Substitutions in a nanobody against an Anaerolineae SH3 domain-containing protein

The target is an SH3 domain-containing protein from unclassified Anaerolineae, possibly just one domain of it: MSRTSSTPQVEITPTSTMGPELPPSPTPPELPEQDFDHGQLVTVFGTGGDGLRLRNAPDLDAAIGFLGLENEVFRVIDGPIDSDGYIWWYLVNPYEGSKSGWAVANYLRSADAP

The starting nanobody, numbered sequentially along its chain, is: QVQLVESGGGLVQPGGSLRLSCAASGFTISTAIMGWYRQAPGKQRELVARFISDDQTDYADSVKGRFTISGDNAKNTVYLQMNSLKPEDTAVYYCNADGGRLPRLLGDESYWGQGTQVTVSS

Predicted complex (target, then binder):
């Protein structure tokens, strides 16, 4: 740079993207906790402030219905589903059922210690 | 190919209104977190508003109550209605799509429009 862009330049527009630099997203745990029980509580963890997308289907191209914030608590209702290279769990906020959706396990951890 | 095209900027007097549009192509806006950012000369770009879904939107404190972000899935377009404009709202406004693709890692796919100028002055 004259390579001042931090956008992945191995793609279609490698040199620069007009716009501000955003903070880098956190690296997810290499081996995420993926063995949750139905009915257990989990928290959003490791998103670095970006939040966890809750989607209408266990699919990266599914519509986003809710963005869960770091440390927000959800109940595991369904899953696991193996899709798009991720393990997905269906989550519902225990206080507001409309705050619900499929989320990848990478940013979830058990809320209750053993 | 993902594209975001902003329109609706211009010169307006204090107290006036503008509606910005961001037409998206190459993806469906409901799969991404859509946002408006702005950058005034000599300042860092700042978040103005985010559209996560019909029921979840965020606003910077400086625009809360004056600006409204909305999405139209049929037109694949996001809007920013700006009311009660002040000189400090003068900036280039950028549309952003924070992609629906995971993982959210370094090199995450985030797309920006070219920007539209908003100038608020007498």
């Amino acid at each position: 740079m004259s390579r001042t862009s931090s956008t992945p330049q191995v793609e279609i527009t490698p040199t620069s993207t007009m716009g501000p630099e955003l903070p880098p997203s956190p690296t997810p745990p290499e081996l995420p906790e993926q063995d949750f029980d139905h009915g257990q509580l989990v928290t959003v963890f490791g998103t670095g402030g970006d939040g966890l997308r809750l989607r209408n289907a266990p699919d990266l191209d599914a519509a986003i219905g809710f963005l869960g914030l770091e440390n927000e608590v959800f109940r595991v209702i369904d899953g696991p589903i193996d899709s798009d290279g991720y393990i997905w769990w269906y989550l519902v906020n225990p206080y507001e059922g409309s705050k619900s959706g499929w989320a990848v396990a990478n940013y979830l951890r058990s809320a209750d210690a053993p | 190919q993902v594209q975001l095209v902003e329109s609706g900027g211009g010169l307006v007097q204090p107290g006036g209104s503008l509606r910005l549009s961001c037409a998206a192509s190459g993806f469906t806006i409901s799969t991404a977190i859509m946002g408006w950012y702005r950058q005034a000369p000599g300042k860092q770009r700042e978040l103005v508003a985010r559209f996560i879904s019909d029921d979840q939107t965020d606003y910077a404190d400086s625009v809360k109550g004056r600006f409204t972000i909305s999405g139209d899935n049929a037109k694949n377009t996001v809007y920013l209605q700006m009311n009660s404009l002040k000189p400090e709202d003068t900036a280039v406004y950028y549309c952003n799509a924070d992609g629906g693709r995971l993982p959210r890692l370094l090199g995450d796919e985030s797309y920006w429009g070219q920007g539209t100028q908003v100038t608020v002055s007498s």

All structures and binding outcomes here are predicted by computer, not measured.

The first variant changes arginine 104 to tyrosine in CDR3, and predicted binding is essentially unchanged. The arginine forms a salt bridge with target Asp50 but also lies near the like charge of target Arg53. Tyrosine gives up both and only grazes target Tyr86 as the nanobody shifts. Attraction and repulsion may have roughly cancelled. The starting design remains the current lead.

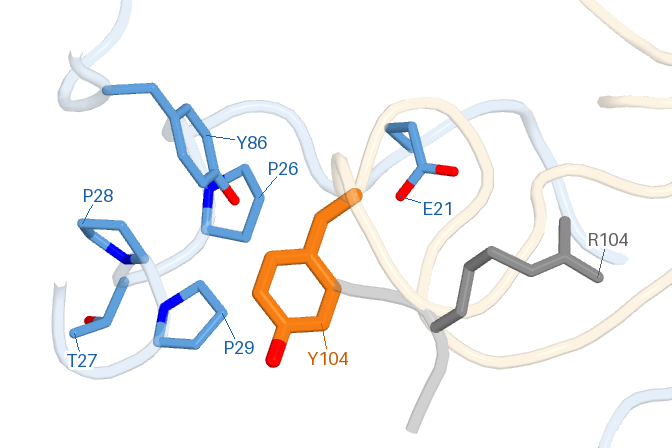
Arginine 104 to tyrosine near target Pro28 and Tyr86, with the old side chain in gray, the new one in orange and target residues in blue. Only one of the repeated predictions is pictured each time, with dashes for its possible hydrogen bonds; a bond that most other predictions lack is treated as absent in the text.

Changing arginine 104 to aspartate together with leucine 106 to valine also leaves predicted binding about the same. Asp104 barely reaches target Arg53, despite their opposite charges, while position 106 trades a glancing contact with target Ser25 for one with Asp50. The original salt bridge again appears dispensable.

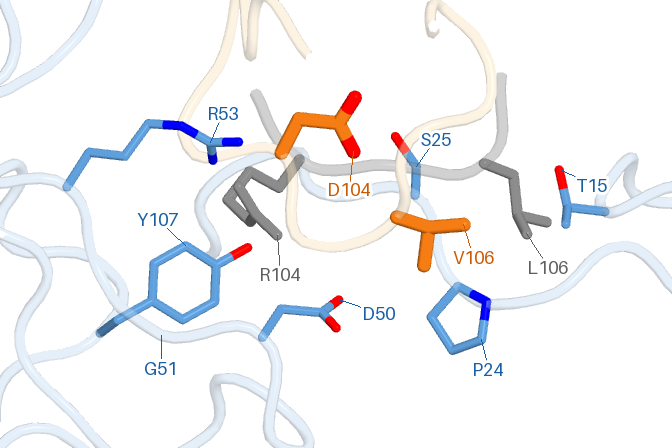
Arginine 104 to aspartate and leucine 106 to valine, with target Ser25, Asp50 and Arg53.

Threonine 31 to histidine in CDR1, paired with serine 53 to asparagine in CDR2, is expected to reduce affinity sharply. Thr31 normally rests against target Asp61, and Ser53 hydrogen-bonds to the backbone of target Gly65. The variant has no reliable binding arrangement. Both replacements are larger and could crowd these close contacts, but their effects cannot be separated.

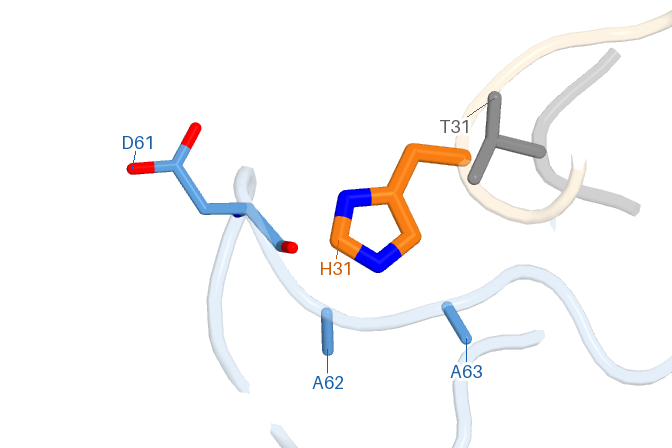
Threonine 31 to histidine beside target Asp61, Ala62 and Ala63.

With isoleucine 33 to phenylalanine in CDR1 and glycine 107 to valine in CDR3, predicted binding is much weaker. Ile33 lies against target Leu67 in the current lead, whereas Gly107 has no consistent contact. The variant cannot be placed with confidence. The ring may be too bulky, or valine may restrict a loop that needs glycine's flexibility.

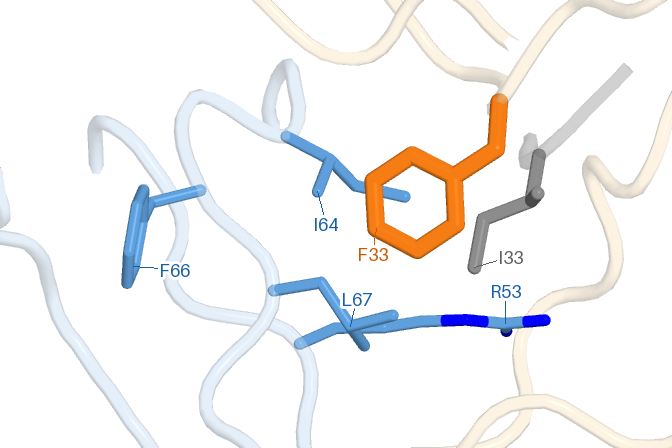
Isoleucine 33 to phenylalanine among target Arg53, Ile64, Phe66 and Leu67.

Substituting isoleucine 52 to lysine in CDR2 greatly reduces predicted binding. The isoleucine sits on target Phe66 and Leu67, a hydrophobic patch, and with lysine no dependable complex emerges. A charge is probably costly against these nonpolar side chains.

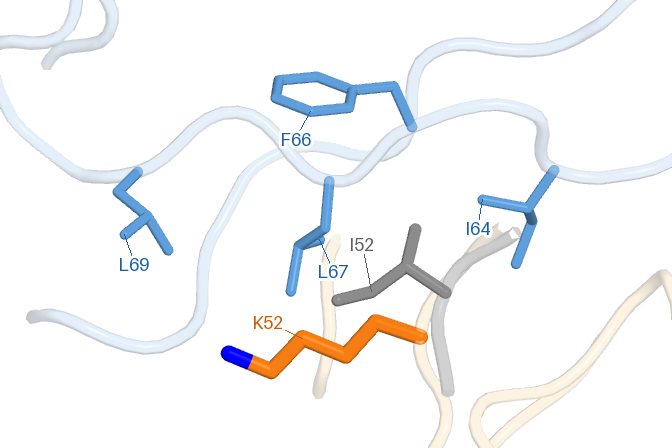
Isoleucine 52 to lysine, with target Ile64, Phe66, Leu67 and Leu69.

Changing isoleucine 52 to phenylalanine makes predicted binding far weaker too, again leaving the nanobody's placement uncertain. Since phenylalanine is nonpolar, hydrophobicity alone seems insufficient. Together, the two substitutions suggest that the patch needs the compact, branched shape of isoleucine.

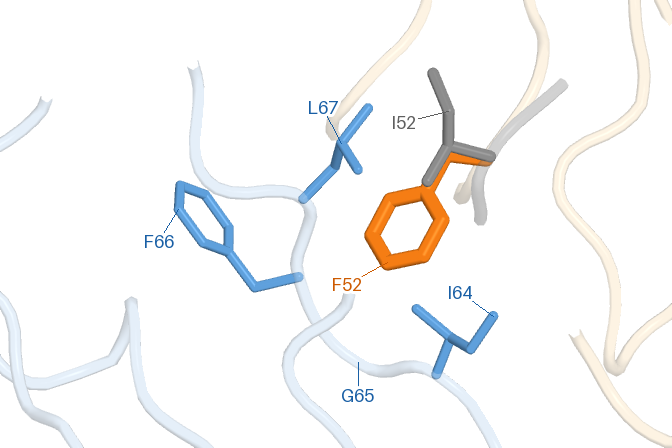
Isoleucine 52 to phenylalanine, with target Ile64, Gly65, Phe66 and Leu67.

Next come glutamine 56 to isoleucine in CDR2 and leucine 105 to asparagine in CDR3, and predicted binding is reduced. Gln56 lies against target Phe66 and Leu67 and hydrogen-bonds to the latter's backbone. Isoleucine cannot make that side-chain bond and keeps only the Phe66 contact. Position 105 goes from no regular contact to brushing target Asp50. The lost bond is a plausible cause, though the pair does not prove it.

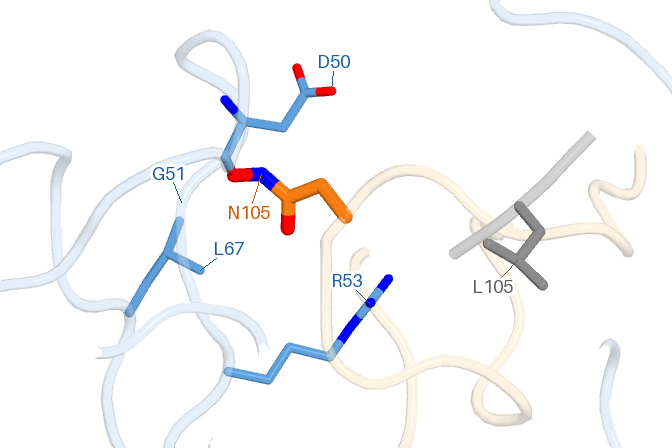
Leucine 105 to asparagine, with target Asp50, Gly51, Arg53 and Leu67.

Arginine 104 to serine, on its own, improves predicted binding. Serine drops both the Asp50 salt bridge and the repulsion from target Arg53, and only skims target Arg53, Arg55 and Leu60. In the shifted complex, binder Leu102 leaves target Tyr86 and Val104 and gains Thr47 and Asp50, while binder Ser30 gains target Ala63. Relief of repulsion cannot be the whole explanation, since tyrosine also removed the charge. The small side chain may let CDR3 settle differently. This variant becomes the current lead.

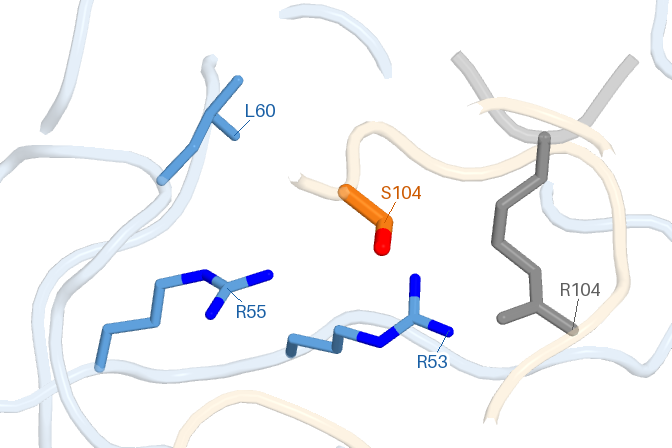
Arginine 104 to serine near target Arg53, Arg55 and Leu60.

Predicted binding is weaker after serine 30 to tryptophan in CDR1 and arginine 50 to methionine in CDR2. Tryptophan keeps serine's contact with target Ala63 and its backbone hydrogen bond to target Ile64, adding nothing new for its bulk. Methionine loses only a faint contact with target Leu67. These small differences do not explain the decline.

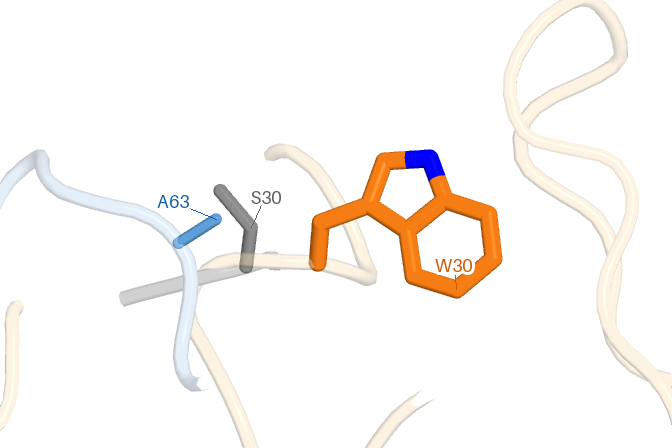
Serine 30 to tryptophan beside target Ala63.

Leucine 102 to phenylalanine with serine 104 to tyrosine, both in CDR3, is expected to reduce affinity. Leu102 nestles against target Thr47, Asp50, Gly51 and Tyr107, whereas Phe102 has just a backbone hydrogen bond to target Arg53. Tyr104 finds target Pro28 and Tyr107, but the backbones of binder Thr31 and Pro103 lose their bonds to target Arg55. The added rings seem to rearrange the loop at a net cost.

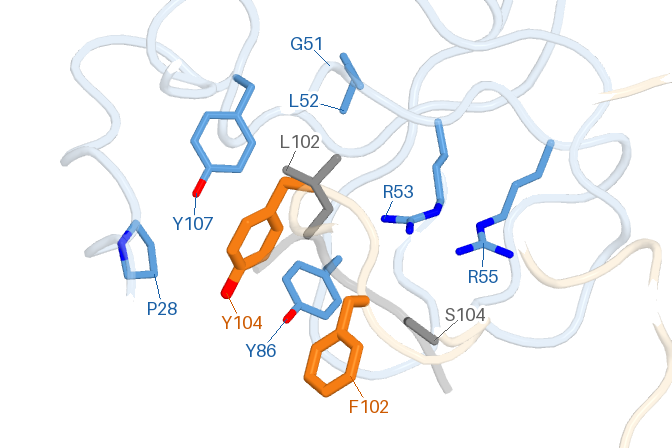
Leucine 102 to phenylalanine and serine 104 to tyrosine, with target Pro28, Arg53, Arg55, Tyr86 and Tyr107.

Combining glycine 100 to glutamate in CDR3 with serine 104 to arginine gives stronger predicted binding. Where glycine barely met target Asp50, glutamate lies along target Arg53 and forms a salt bridge with Arg55. The restored Arg104 now hydrogen-bonds to the backbone of target Gly85. Binder Leu102 returns to target Tyr86 and Val104, and the backbone of binder Gly99 bonds to target Arg53.

This variant becomes the current lead. It differs from the starting design only at position 100, so glutamate accounts for the gain over the start, probably by complementing the target's arginines.

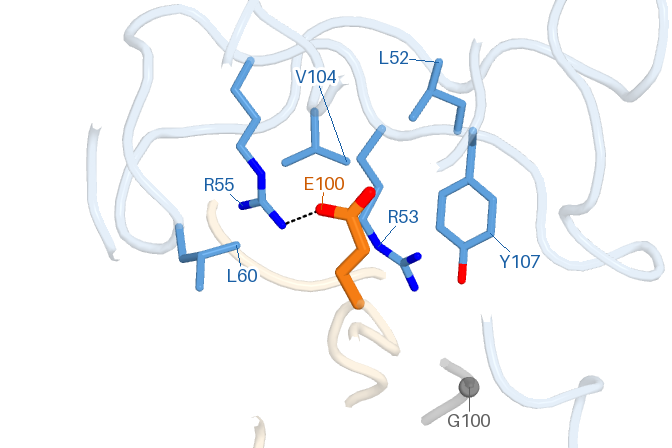
Glycine 100 to glutamate, with target Arg53, Arg55, Leu60 and Val104.

Alanine 32 to tyrosine in CDR1, along with leucine 105 to arginine, is expected to enhance affinity. Position 32 only brushes target Ile64 with either side chain. Arg105, however, settles against target Leu60 and Tyr86, which leucine barely reached. Its long side chain may supply that packing while leaving the charge near water, although neither substitution is tested alone. Both are carried forward in the current lead.

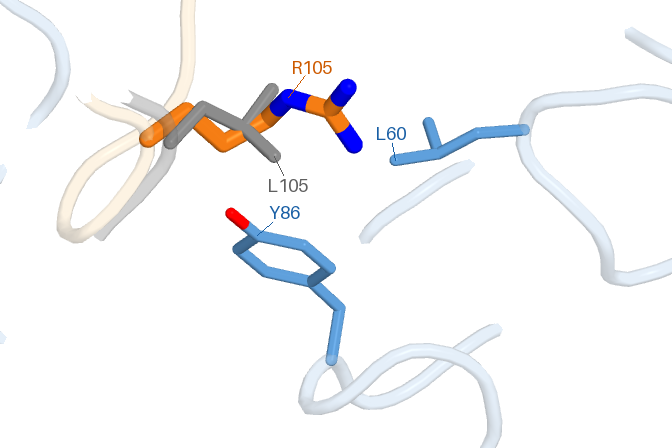
Leucine 105 to arginine beside target Leu60 and Tyr86.

When glutamate 100 to tyrosine accompanies arginine 104 to valine, predicted binding is greatly reduced. In the current lead, Glu100 bonds to the backbone of target Arg53 as well as pairing with Arg55. Tyrosine abandons both for target Pro24 and Ser25. Valine cannot make arginine's bond to target Gly85 and merely grazes Tyr86. The new contacts apparently cannot replace these polar anchors.

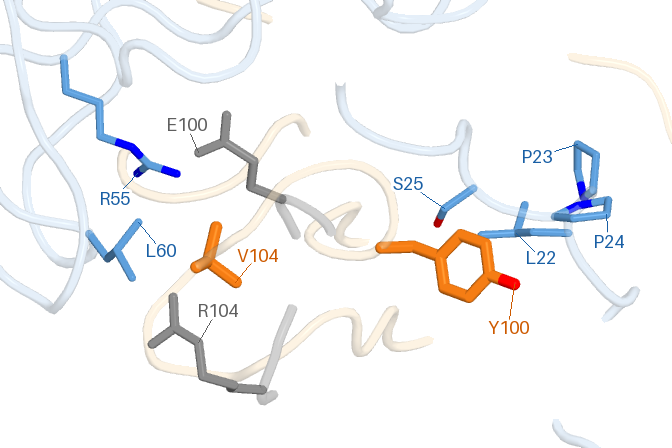
Glutamate 100 to tyrosine and arginine 104 to valine, with target Pro24, Ser25, Arg55 and Leu60.

The single substitution proline 103 to alanine in CDR3 weakens predicted binding. Proline fits against target Pro28 and Tyr86, and its backbone hydrogen-bonds to Tyr86. Alanine retains only a light touch on that tyrosine. Binder Glu100 also loses its packing against target Arg53, and binder Leu102 exchanges target Leu60 for Tyr107. The proline ring likely provides both contact surface and a rigid shape that positions its neighbors.

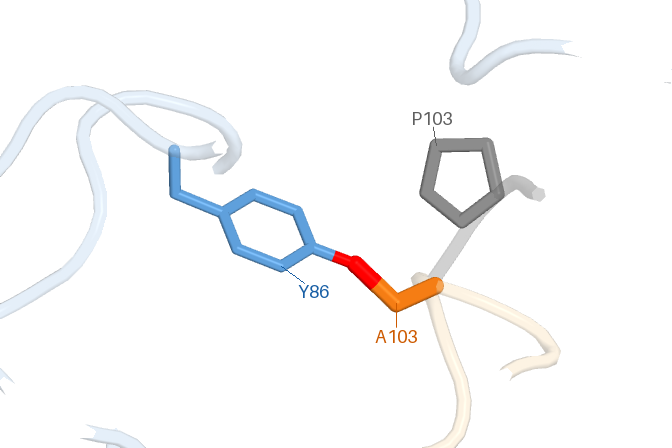
Proline 103 to alanine next to target Tyr86.

A variant with glutamine 56 to serine and glutamate 100 to glycine shows much weaker predicted binding. Serine appears too short for glutamine's bond to target Leu67 and scarcely reaches Phe66. Glycine loses the salt bridge to target Arg55 and nearly all contact with Arg53. Both CDR2 and CDR3 thus give up polar attachments.

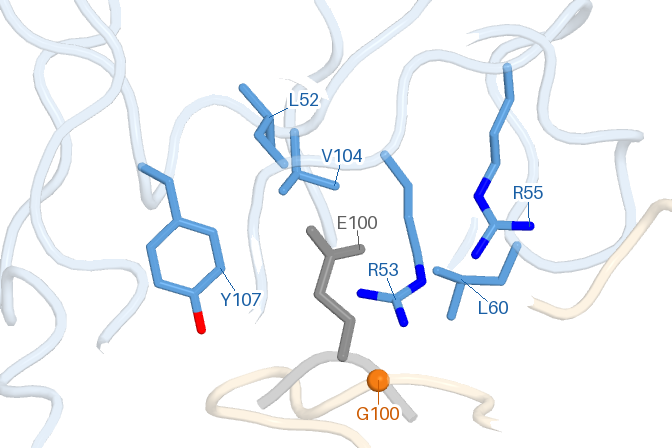
Glutamate 100 to glycine, with target Leu52, Arg53, Arg55 and Leu60.

Predicted binding is roughly unchanged by threonine 31 to isoleucine plus tyrosine 111 to glutamate in CDR3. Isoleucine preserves threonine's backbone bond to target Arg55 and its contact with Asp61, losing that with Ala62. Position 111 makes no lasting contact either way. A similarly branched side chain seems acceptable at 31, even without a hydroxyl, but the current lead is kept.

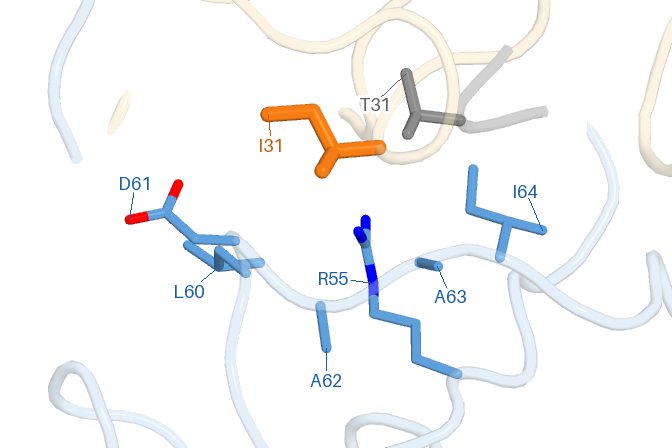
Threonine 31 to isoleucine, with target Arg55, Asp61 and Ala62.

Threonine 31 to tyrosine with glutamate 100 to serine is expected to reduce affinity severely. Both original residues engage target Arg55, and the variant yields no trustworthy arrangement. Serine cannot form the salt bridge, and tyrosine may crowd target Asp61 and Ala62. Like histidine earlier, this ring at 31 comes with a second substitution, so its own effect is uncertain.

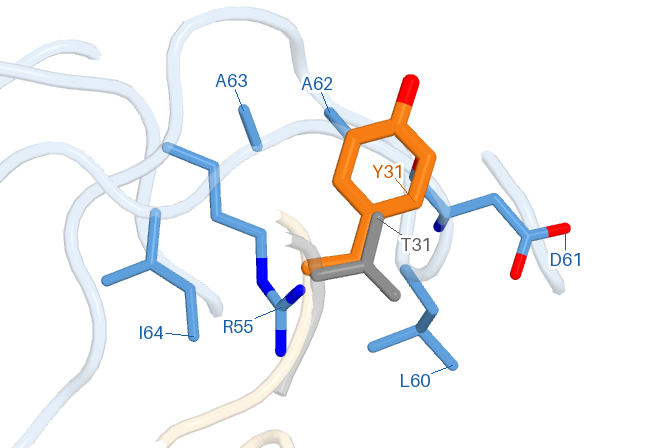
Threonine 31 to tyrosine, laid onto the earlier design's pose near target Arg55, Asp61 and Ala62.

With glutamate 100 to glycine and serine 110 to aspartate in CDR3, predicted binding is reduced. Glycine again forfeits the bonds to target Arg53 and Arg55, while position 110 loses only a marginal contact with target Thr15. Binder Pro103 also loses its packing on target Pro28 and its bond to Tyr86. The decline is milder than when Gly100 came with Ser56, suggesting that losing Gln56 carries a cost of its own.

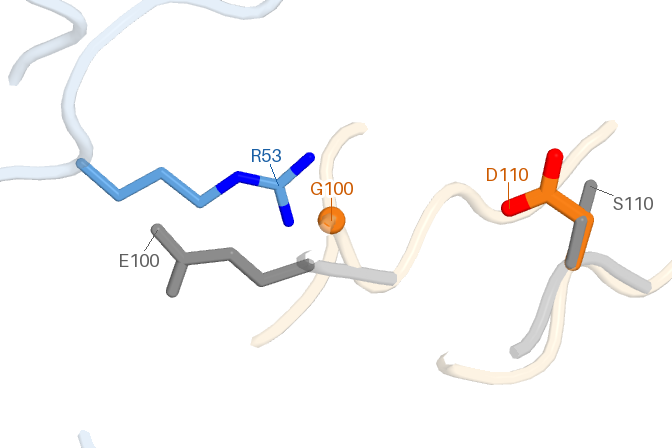
Glutamate 100 to glycine and serine 110 to aspartate, with target Arg53.

The best design overall carries alanine 32 to tyrosine, glycine 100 to glutamate and leucine 105 to arginine, with its original Arg104 restored. Its predicted binding is far stronger than the starting design's, and its interface is modelled with confidence.

Its sequence is: QVQLVESGGGLVQPGGSLRLSCAASGFTISTYIMGWYRQAPGKQRELVARFISDDQTDYADSVKGRFTISGDNAKNTVYLQMNSLKPEDTAVYYCNADGERLPRRLGDESYWGQGTQVTVSS

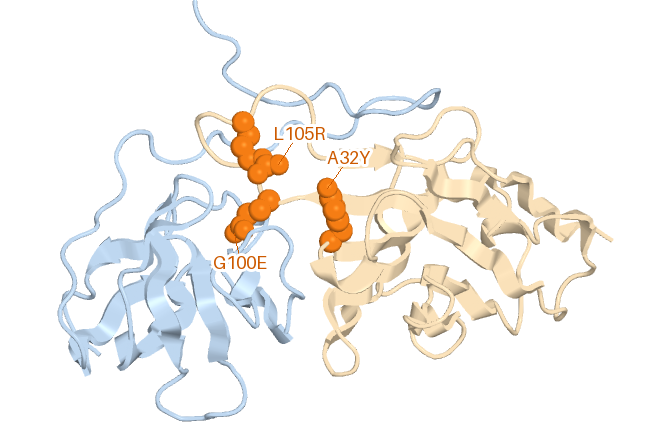
The whole final complex, with the target in pale blue, the nanobody in pale orange and side chains that differ from the start as orange spheres.

The predictions favor a binder that meets target Arg53 and Arg55 with acidic side chains, here Asp98 and Glu100, supported by backbone hydrogen bonds. Every variant that removes Glu100 has weaker predicted binding. Nearby, binder Arg101 pairs with target Asp50. Around target Leu60 and Tyr86, the favored CDR3 offers leucine at 102, rigid proline at 103 and a long arginine at 105. Position 104 is more permissive, and its contacts depend on the rest of the loop.

At target Phe66 and Leu67, the predictions favor isoleucine at binder position 52, with Ile33 alongside and Gln56 reaching the target backbone. Small Ser30 and Ser53, and a branched residue at 31, suit the adjoining target stretch from Asp61 to Gly65. Framework Arg45, Tyr94 and Trp112 complete the interface against target Gly19, Pro20 and Leu22.

The modelled results argue against lysine or phenylalanine at 52, alanine at 103, and giving up the polar side chains at 56 and 100. Rings at 30, 31, 33 and 102 also warrant caution, although each is tested only alongside another substitution.